# Mutating a nanobody against a glutaredoxin

The surface covered by this nanobody, on a glutaredoxin from Alphaproteobacteria, centres on a short, largely hydrophobic strand. On one side lies a loop bearing an aspartate and a tryptophan. On the other, helices mix nonpolar side chains with acidic and polar ones.

Target sequence: MTDIKTAIKDLITTNDVVVYMRGTPNAPRCGFSATVVEIMKRVGAPYTAVNADENHDHWEALAEINDWPTMPQIFVKGEFIGGCDILREMYQSGELEQLLHDKGVTHTHGGHDHGHGGGCCGGH

Starting nanobody: QLQLVESGGGLVQAGGSMRLSCAASRNTPNYVLGWHRQAPGKQRELVAKIRLIFPDYADSVKGRFTISRDNTKNTVYLQMNSLKVEDTAVYYCAAESLATRTLYWGQGTQVTVSS

Computed backbone of the complex, before any changes:
Amino acid sequence: MTDIKTAIKDLITTNDVVVYMRGTPNAPRCGFSATVVEIMKRVGAPYTAVNADENHDHWEALAEINDWPTMPQIFVKGEFIGGCDILREMYQSGELEQLLHDKGVTHTHGGHDHGHGGGCCGGH
Amino acid sequence: QLQLVESGGGLVQAGGSMRLSCAASRNTPNYVLGWHRQAPGKQRELVAKIRLIFPDYADSVKGRFTISRDNTKNTVYLQMNSLKVEDTAVYYCAAESLATRTLYWGQGTQVTVSS
Repeated sequence: MTDIKTAIKDLITTNDVVVYMRGTPNAPRCGFSATVVEIMKRVGAPYTAVNADENHDHWEALAEINDWPTMPQIFVKGEFIGGCDILREMYQSGELEQLLHDKGVTHTHGGHDHGHGGGCCGGH
Repeated sequence: QLQLVESGGGLVQAGGSMRLSCAASRNTPNYVLGWHRQAPGKQRELVAKIRLIFPDYADSVKGRFTISRDNTKNTVYLQMNSLKVEDTAVYYCAAESLATRTLYWGQGTQVTVSS
């Protein structure tokens, strides 16, 4: 019998990016999970999604392991990098792209320019 | 419930080098890890911290000290080069949870730089 911590370690270390979320990428069950899906689309990084609603043993274990009781939870090269709010902050600051680059994770620069001036939602 | 144990301190001559280690009692994936120091008669001050791959340093140690981490050993390191007498202090390992902002401290290790 494989214990839950071993199963989680195997998953997050054998896949470059793992996203534990509410629901699925095609049908997120909460706004936080939907936001993470959108961010991952914008950076163009492939990822493995795990539906935490159908994997409660993973959810409970991750809450203890990461000291993080909520979903989503994002892993890059086996390291927990945060939930929705942290991922969003990293995306907006350019730190997410830098982390993916440093770890050798495939991603694109599409949809976001260095030195972005904030002008996409101009004018009000 | 998170315990931090420093090691590697001691006596060193000015211009010398020393590496401090801090072992955590468990994995710290959601933490900012770092080092603070307190010299006699002074307040504790940040020396270096690291989140993921992003280190940050006090101005007084930039270019001389390097913080790093080894997740496989649950350990954070402070490599101290070109040591000055002014670096003499008790060095404390610190860990801050990003989820709860709880701050954990080690017991401290003495670093003494002699001229």

Residues are numbered sequentially along each chain, without an antibody numbering scheme. The nanobody's binding loops divide the surface between them: CDR1 sits by target N66, D67, W68 and F80, CDR2 spans the strand and helices around target I81, M90 and L99, and CDR3 approaches target D67 and W68.

All structures and binding effects described here are computed, and none has been measured. Each step makes a mutation in the incumbent, the best design so far, and is judged against it.

## Step 1: F54V

Binder F54, in CDR2, rests against the target's helical residues M90, E95 and Q98. With valine in its place, the design underperforms in silico by a wide margin, and F54 stays.

The variant cannot be placed reliably on the target, so its contacts are unknown. Valine is short and branches close to the backbone, and it probably cannot cover the surface that the phenyl ring reaches.

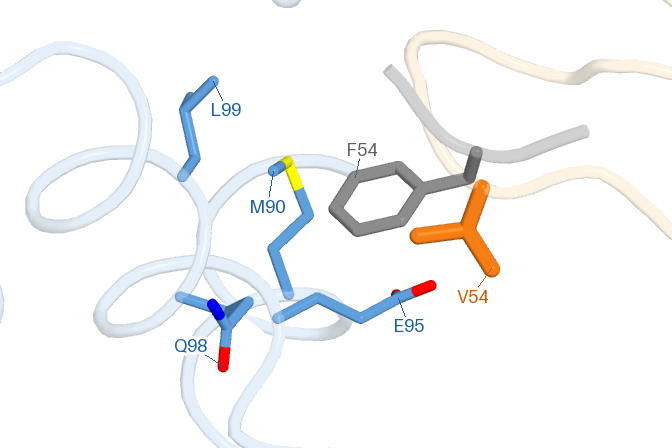
F54V beside target M90, E95, Q98 and L99, with the old side chain in gray, the new one in orange and target residues in blue. Only one of the repeated predictions is pictured each time, with dashes for its possible hydrogen bonds; the text goes by what most predictions agree on, which may be fewer bonds.

## Step 2: L98I

In CDR3, binder L98 makes only glancing contact with target W68 and I86. Exchanging it for its isomer isoleucine brings a large predicted loss, so leucine is kept.

No dependable complex emerges, and such light contacts do not readily explain so large an effect. Moving the branch nearer the backbone may disturb the shape of CDR3.

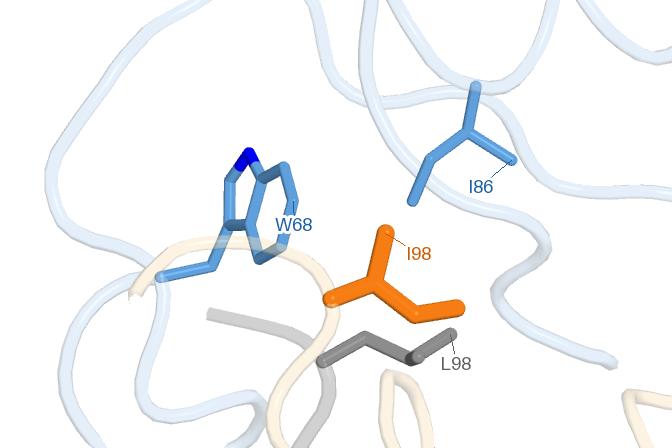
L98I with target W68 and I86.

## Step 3: A99R

Binder A99, also in CDR3, lies against target D67 and W68. The arginine variant is predicted to bind more tightly and becomes the incumbent.

R99 keeps those contacts, reaches target P69, and forms both a salt bridge with D67 and a hydrogen bond to its backbone. The gain likely comes from matching a long, positively charged side chain to an acidic loop, where alanine offers only a methyl group.

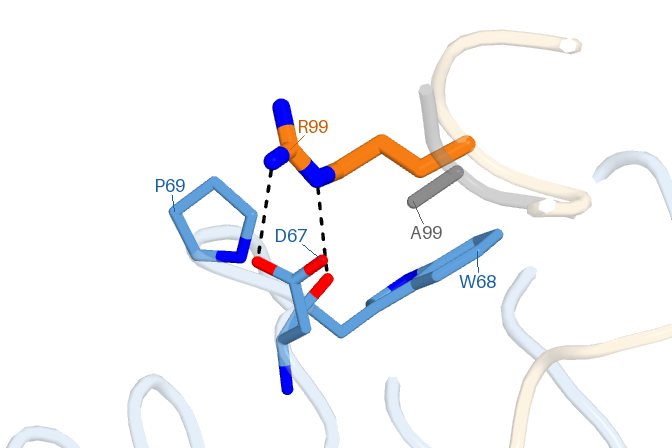
A99R with target D67, W68 and P69.

## Step 4: N30F

In the incumbent, CDR1 residue N30 hydrogen-bonds to the backbone of target D67 and nestles against W68 and F80. Phenylalanine here makes the modelled interaction much weaker, and the mutation is dropped.

The variant's position on the target is uncertain. Aromatic neighbours do not guarantee room for another ring, and phenylalanine may crowd the site while giving up a polar group.

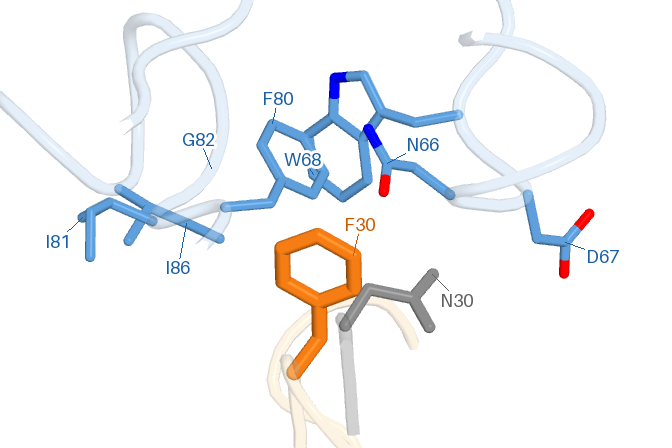
N30F among target residues including N66, D67, W68 and F80.

## Step 5: P29I

Binder P29 touches target N66 and F80 from CDR1. Replacing it with isoleucine gives a design predicted to bind far more weakly, leaving the incumbent unchanged.

There is no trustworthy structure from which to read new contacts. Proline restricts the backbone, so one plausible cost is a looser CDR1, which a hydrophobic side chain alone would not repair.

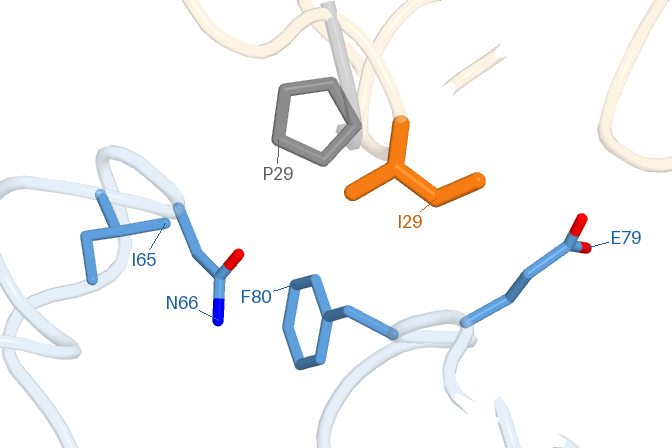
P29I with target I65, N66, E79 and F80.

## Step 6: N30V

Valine now replaces binder N30, with its hydrogen bond to the target D67 backbone and its contacts with W68 and F80. The result is a large predicted loss, and the mutation is not carried forward.

The binding geometry is unresolved. Valine is close to asparagine in size, so bulk alone is an unlikely explanation. Its branching or its lack of a polar group may matter more.

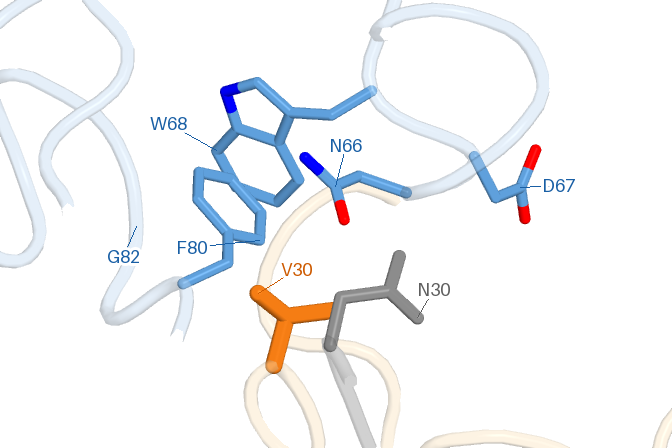
N30V with target N66, D67, W68, F80 and G82.

## Step 7: P55E

Binder P55, in CDR2, has no consistent contact with the target. With glutamate there, the design outperforms the incumbent in silico and replaces it, now carrying A99R+P55E.

E55 makes no consistent contact either, so direct interactions do not explain the gain. Releasing proline's backbone constraint might let the preceding CDR2 residues settle better, though the added charge could also contribute.

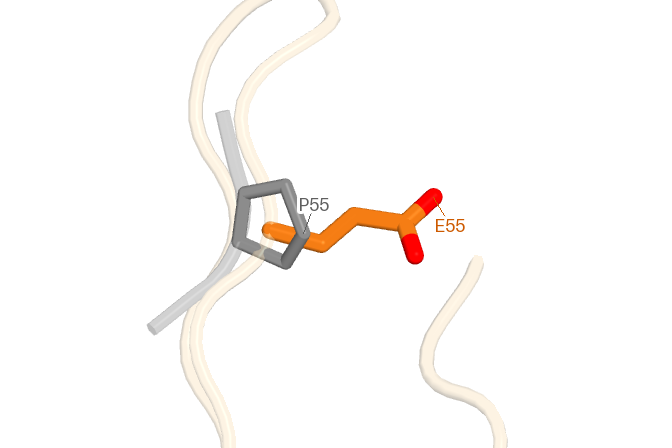
P55E, with no target residue near enough to be drawn.

## Step 8: F54M

Methionine takes the place of binder F54, whose ring still meets target M90, E95 and Q98. The modelled interaction gets far weaker, and phenylalanine remains.

This variant has no reliable placement. Methionine is hydrophobic and longer than valine, so the two results together suggest that the site favors a broad, rigid ring.

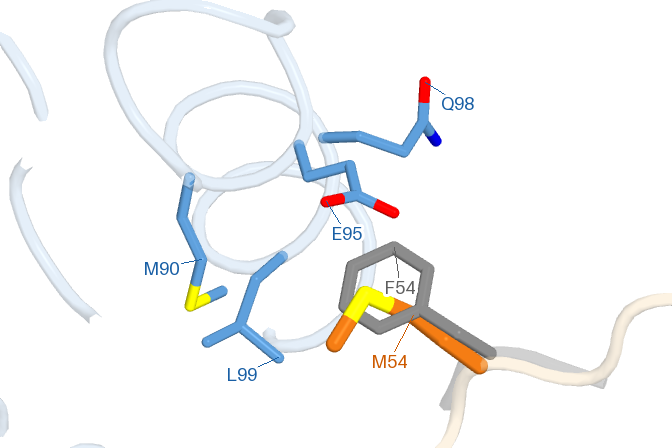
F54M with target M90, E95, Q98 and L99.

## Step 9: I53P

Binder I53, in CDR2, lies along a target helix at Q98, L99 and D102. Proline at this position underperforms heavily in silico and is set aside.

Its contacts cannot be assigned with confidence. Proline has less reach, lacks a backbone NH and limits loop geometry, so it could both withdraw from the helix and displace its binder neighbours.

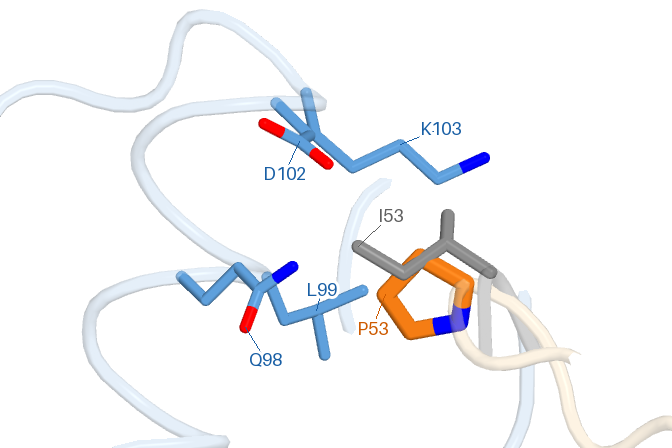
I53P, laid onto the earlier design's pose, with target Q98, L99, D102 and K103.

## Step 10: L52I

From CDR2, binder L52 contacts target E79 and I81 on the strand and M90 in a helix. The isoleucine variant is predicted to bind much more weakly, so L52 is retained.

I52 still touches E79 and I81 but misses M90. Elsewhere, binder I53 loses target Q98 and binder L98 loses target W68. These wider changes suggest that the altered branching shifts how the nanobody sits, even though the side chain's volume is essentially the same.

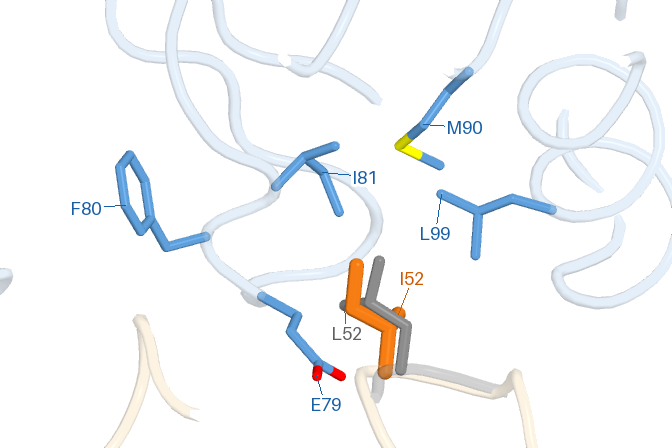
L52I with target E79, F80, I81, M90 and L99.

## Step 11: T102E

Binder T102 belongs to CDR3 and makes no persistent contact with the target. Changing it to glutamate produces a predicted loss, and threonine stays.

E102 finds no regular partner either, leaving the result unexplained by contacts. Extra negative charge may be unfavorable near this acidic surface, or threonine may help support the loop.

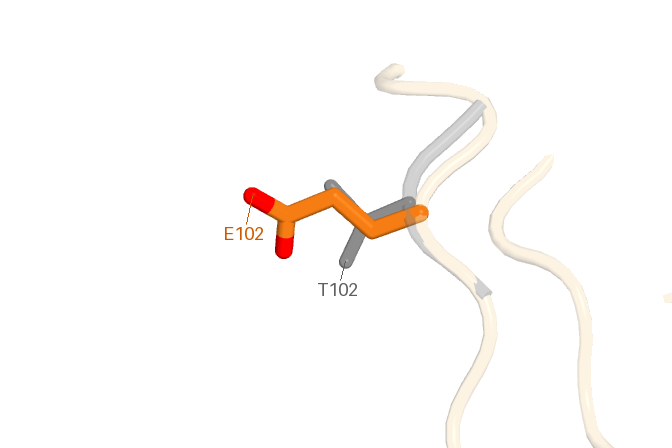
T102E, with no target residue close enough to appear.

## Step 12: R99I

Binder R99 forms a salt bridge with target D67, hydrogen-bonds to its backbone, and lies against D67, W68 and P69. With isoleucine instead, the modelled interaction becomes much weaker, and arginine is kept.

I99 touches only W68. A nonpolar side chain can replace neither the charge pairing nor arginine's hydrogen bonding, which probably accounts for much of the loss.

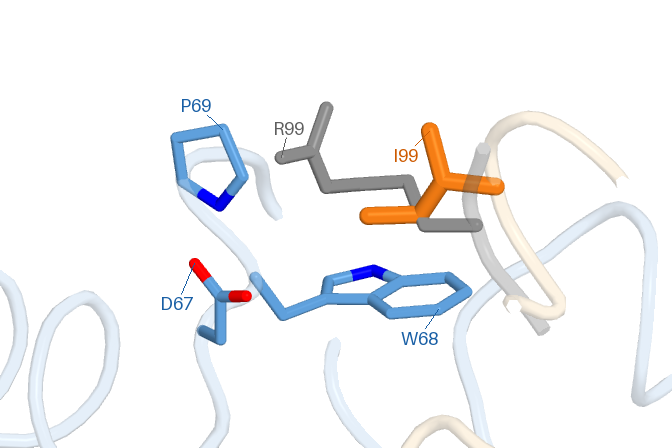
R99I with target D67, W68 and P69.

## Step 13: R99N

Asparagine replaces the same binder arginine, which pairs with target D67 and touches W68 and P69. This variant underperforms in silico, so R99 again remains.

N99 keeps a hydrogen bond to the D67 backbone and contact with W68, but lacks the salt bridge and the reach to P69. Binder R26 gains a hydrogen bond to the target I65 backbone, while binder N30 loses one to the target N66 backbone and binder L98 parts from W68. Retaining a bond to D67 may be why asparagine costs less than isoleucine.

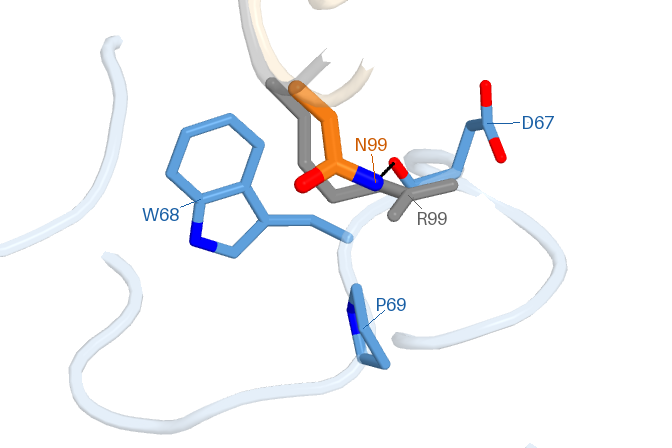
R99N with target D67, W68 and P69.

## Step 14: N30F on A99R+P55E

In the current incumbent, binder N30 hydrogen-bonds to the backbone of target N66 and still touches W68 and F80. Phenylalanine in this background brings a large predicted loss and is discarded.

As in step 4, no convincing arrangement is found. The change in CDR2 apparently does nothing to make room for a ring in CDR1.

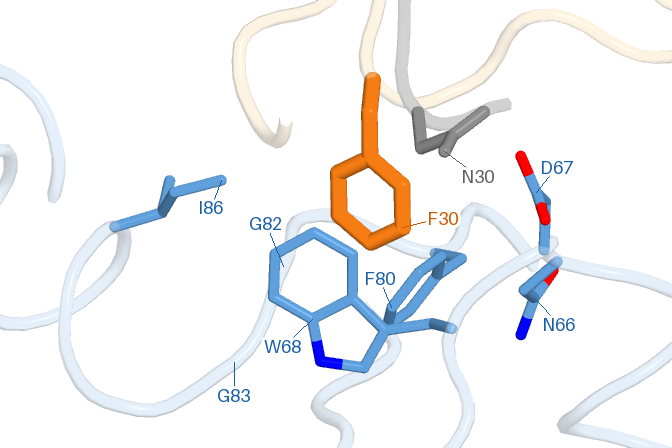
N30F among target residues including N66, W68, F80 and G82.

## Step 15: F54V on A99R+P55E

Valine is again substituted for binder F54, at its contact with target M90, E95 and Q98. The design is predicted to bind far more weakly, and the incumbent stands.

Its placement is once more uncertain. Seeing the same result in different backgrounds supports the inference that the ring provides something the other mutations cannot replace.

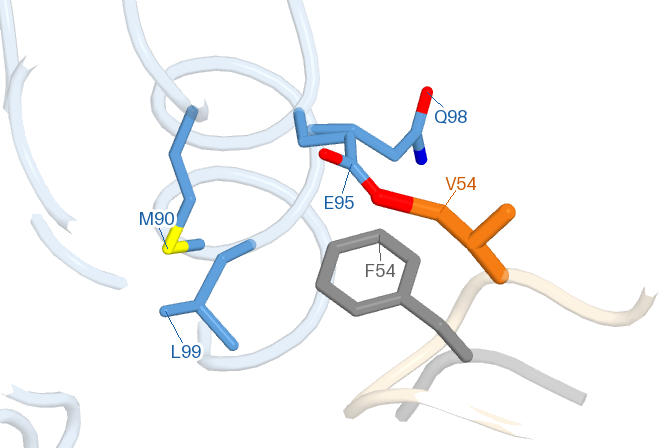
F54V with target M90, E95, Q98 and L99.

## Step 16: N30D

Binder N30, bonded to the target N66 backbone beside W68 and F80, becomes aspartate, which has a similar shape and a negative charge. The modelled interaction weakens sharply, and the mutation is rejected.

The complex is too uncertain to show contacts. Aspartate cannot donate a side-chain hydrogen bond as asparagine can, and burying its charge beside aromatic rings and target D67 is likely to be costly.

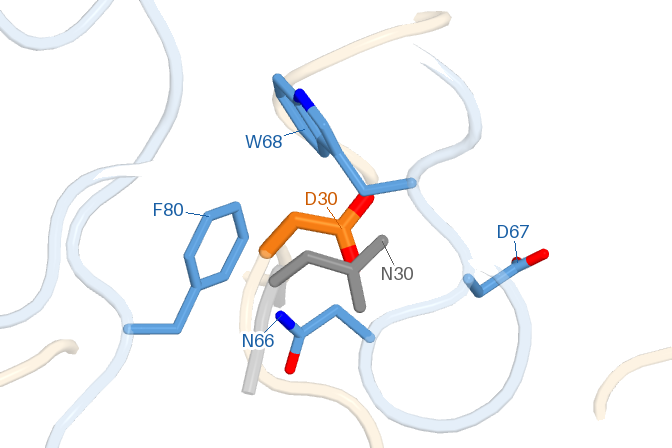
N30D with target N66, D67, W68 and F80.

## Step 17: N30S

Serine, shorter and uncharged, replaces binder N30 beside the target N66 backbone, W68 and F80. This is a predicted gain, and the variant becomes the incumbent.

S30 preserves the hydrogen bond and the aromatic contacts. Binder R26 gains hydrogen bonds to the backbones of target E64 and I65, and binder Y31 gains one to D67. Binder R99 no longer presses against D67 but keeps its polar bonds to it. A small hydroxyl side chain plausibly lets CDR1 settle closer while remaining able to donate a hydrogen bond.

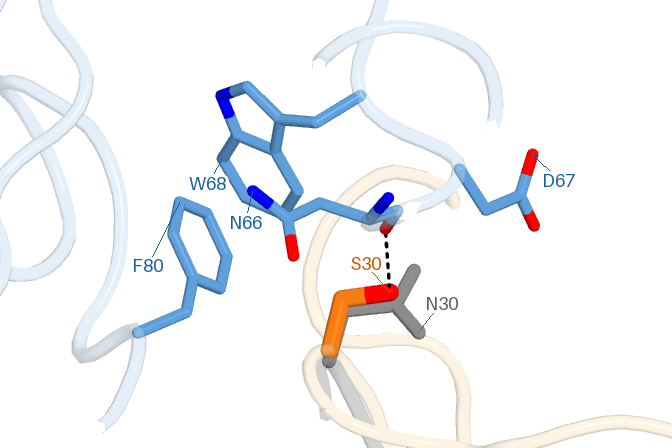
N30S with target N66, D67, W68 and F80.

## The final design: N30S+P55E+A99R

The best design of the series carries N30S+P55E+A99R. It is predicted to bind far more tightly than the start, and its interface is modelled with confidence.

Final nanobody: QLQLVESGGGLVQAGGSMRLSCAASRNTPSYVLGWHRQAPGKQRELVAKIRLIFEDYADSVKGRFTISRDNTKNTVYLQMNSLKVEDTAVYYCAAESLRTRTLYWGQGTQVTVSS

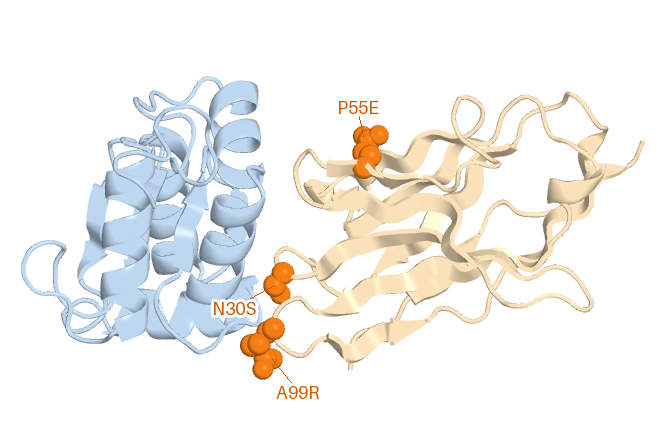
The whole final complex, with the target in pale blue, the binder in pale orange and the side chains that differ from the start as orange spheres.

## What this target wants from a binder

At the target's D67 to P69 loop, the predictions favor a long, positive side chain at binder position 99, with leucine at 98 beside target W68 and I86. In CDR1 they favor proline at 29 and a small, neutral, polar residue at 30, where serine does best and bulky, branched nonpolar or acidic replacements fare badly. Hydrogen bonds from binder R26, Y31 and R51, the last to the target I81 backbone, complete the modelled interface, although no mutation tests them.

Across the strand and helices, the predictions favor the hydrophobic CDR2 run of L52, I53 and the aromatic F54. Shape appears to matter as much as hydrophobicity, so the changes to avoid include isoleucine at binder 52 or 98, proline at 53 and loss of the ring at 54. Away from direct contact, glutamate is favored at binder 55 and disfavored at 102, so no single rule about net charge describes the series.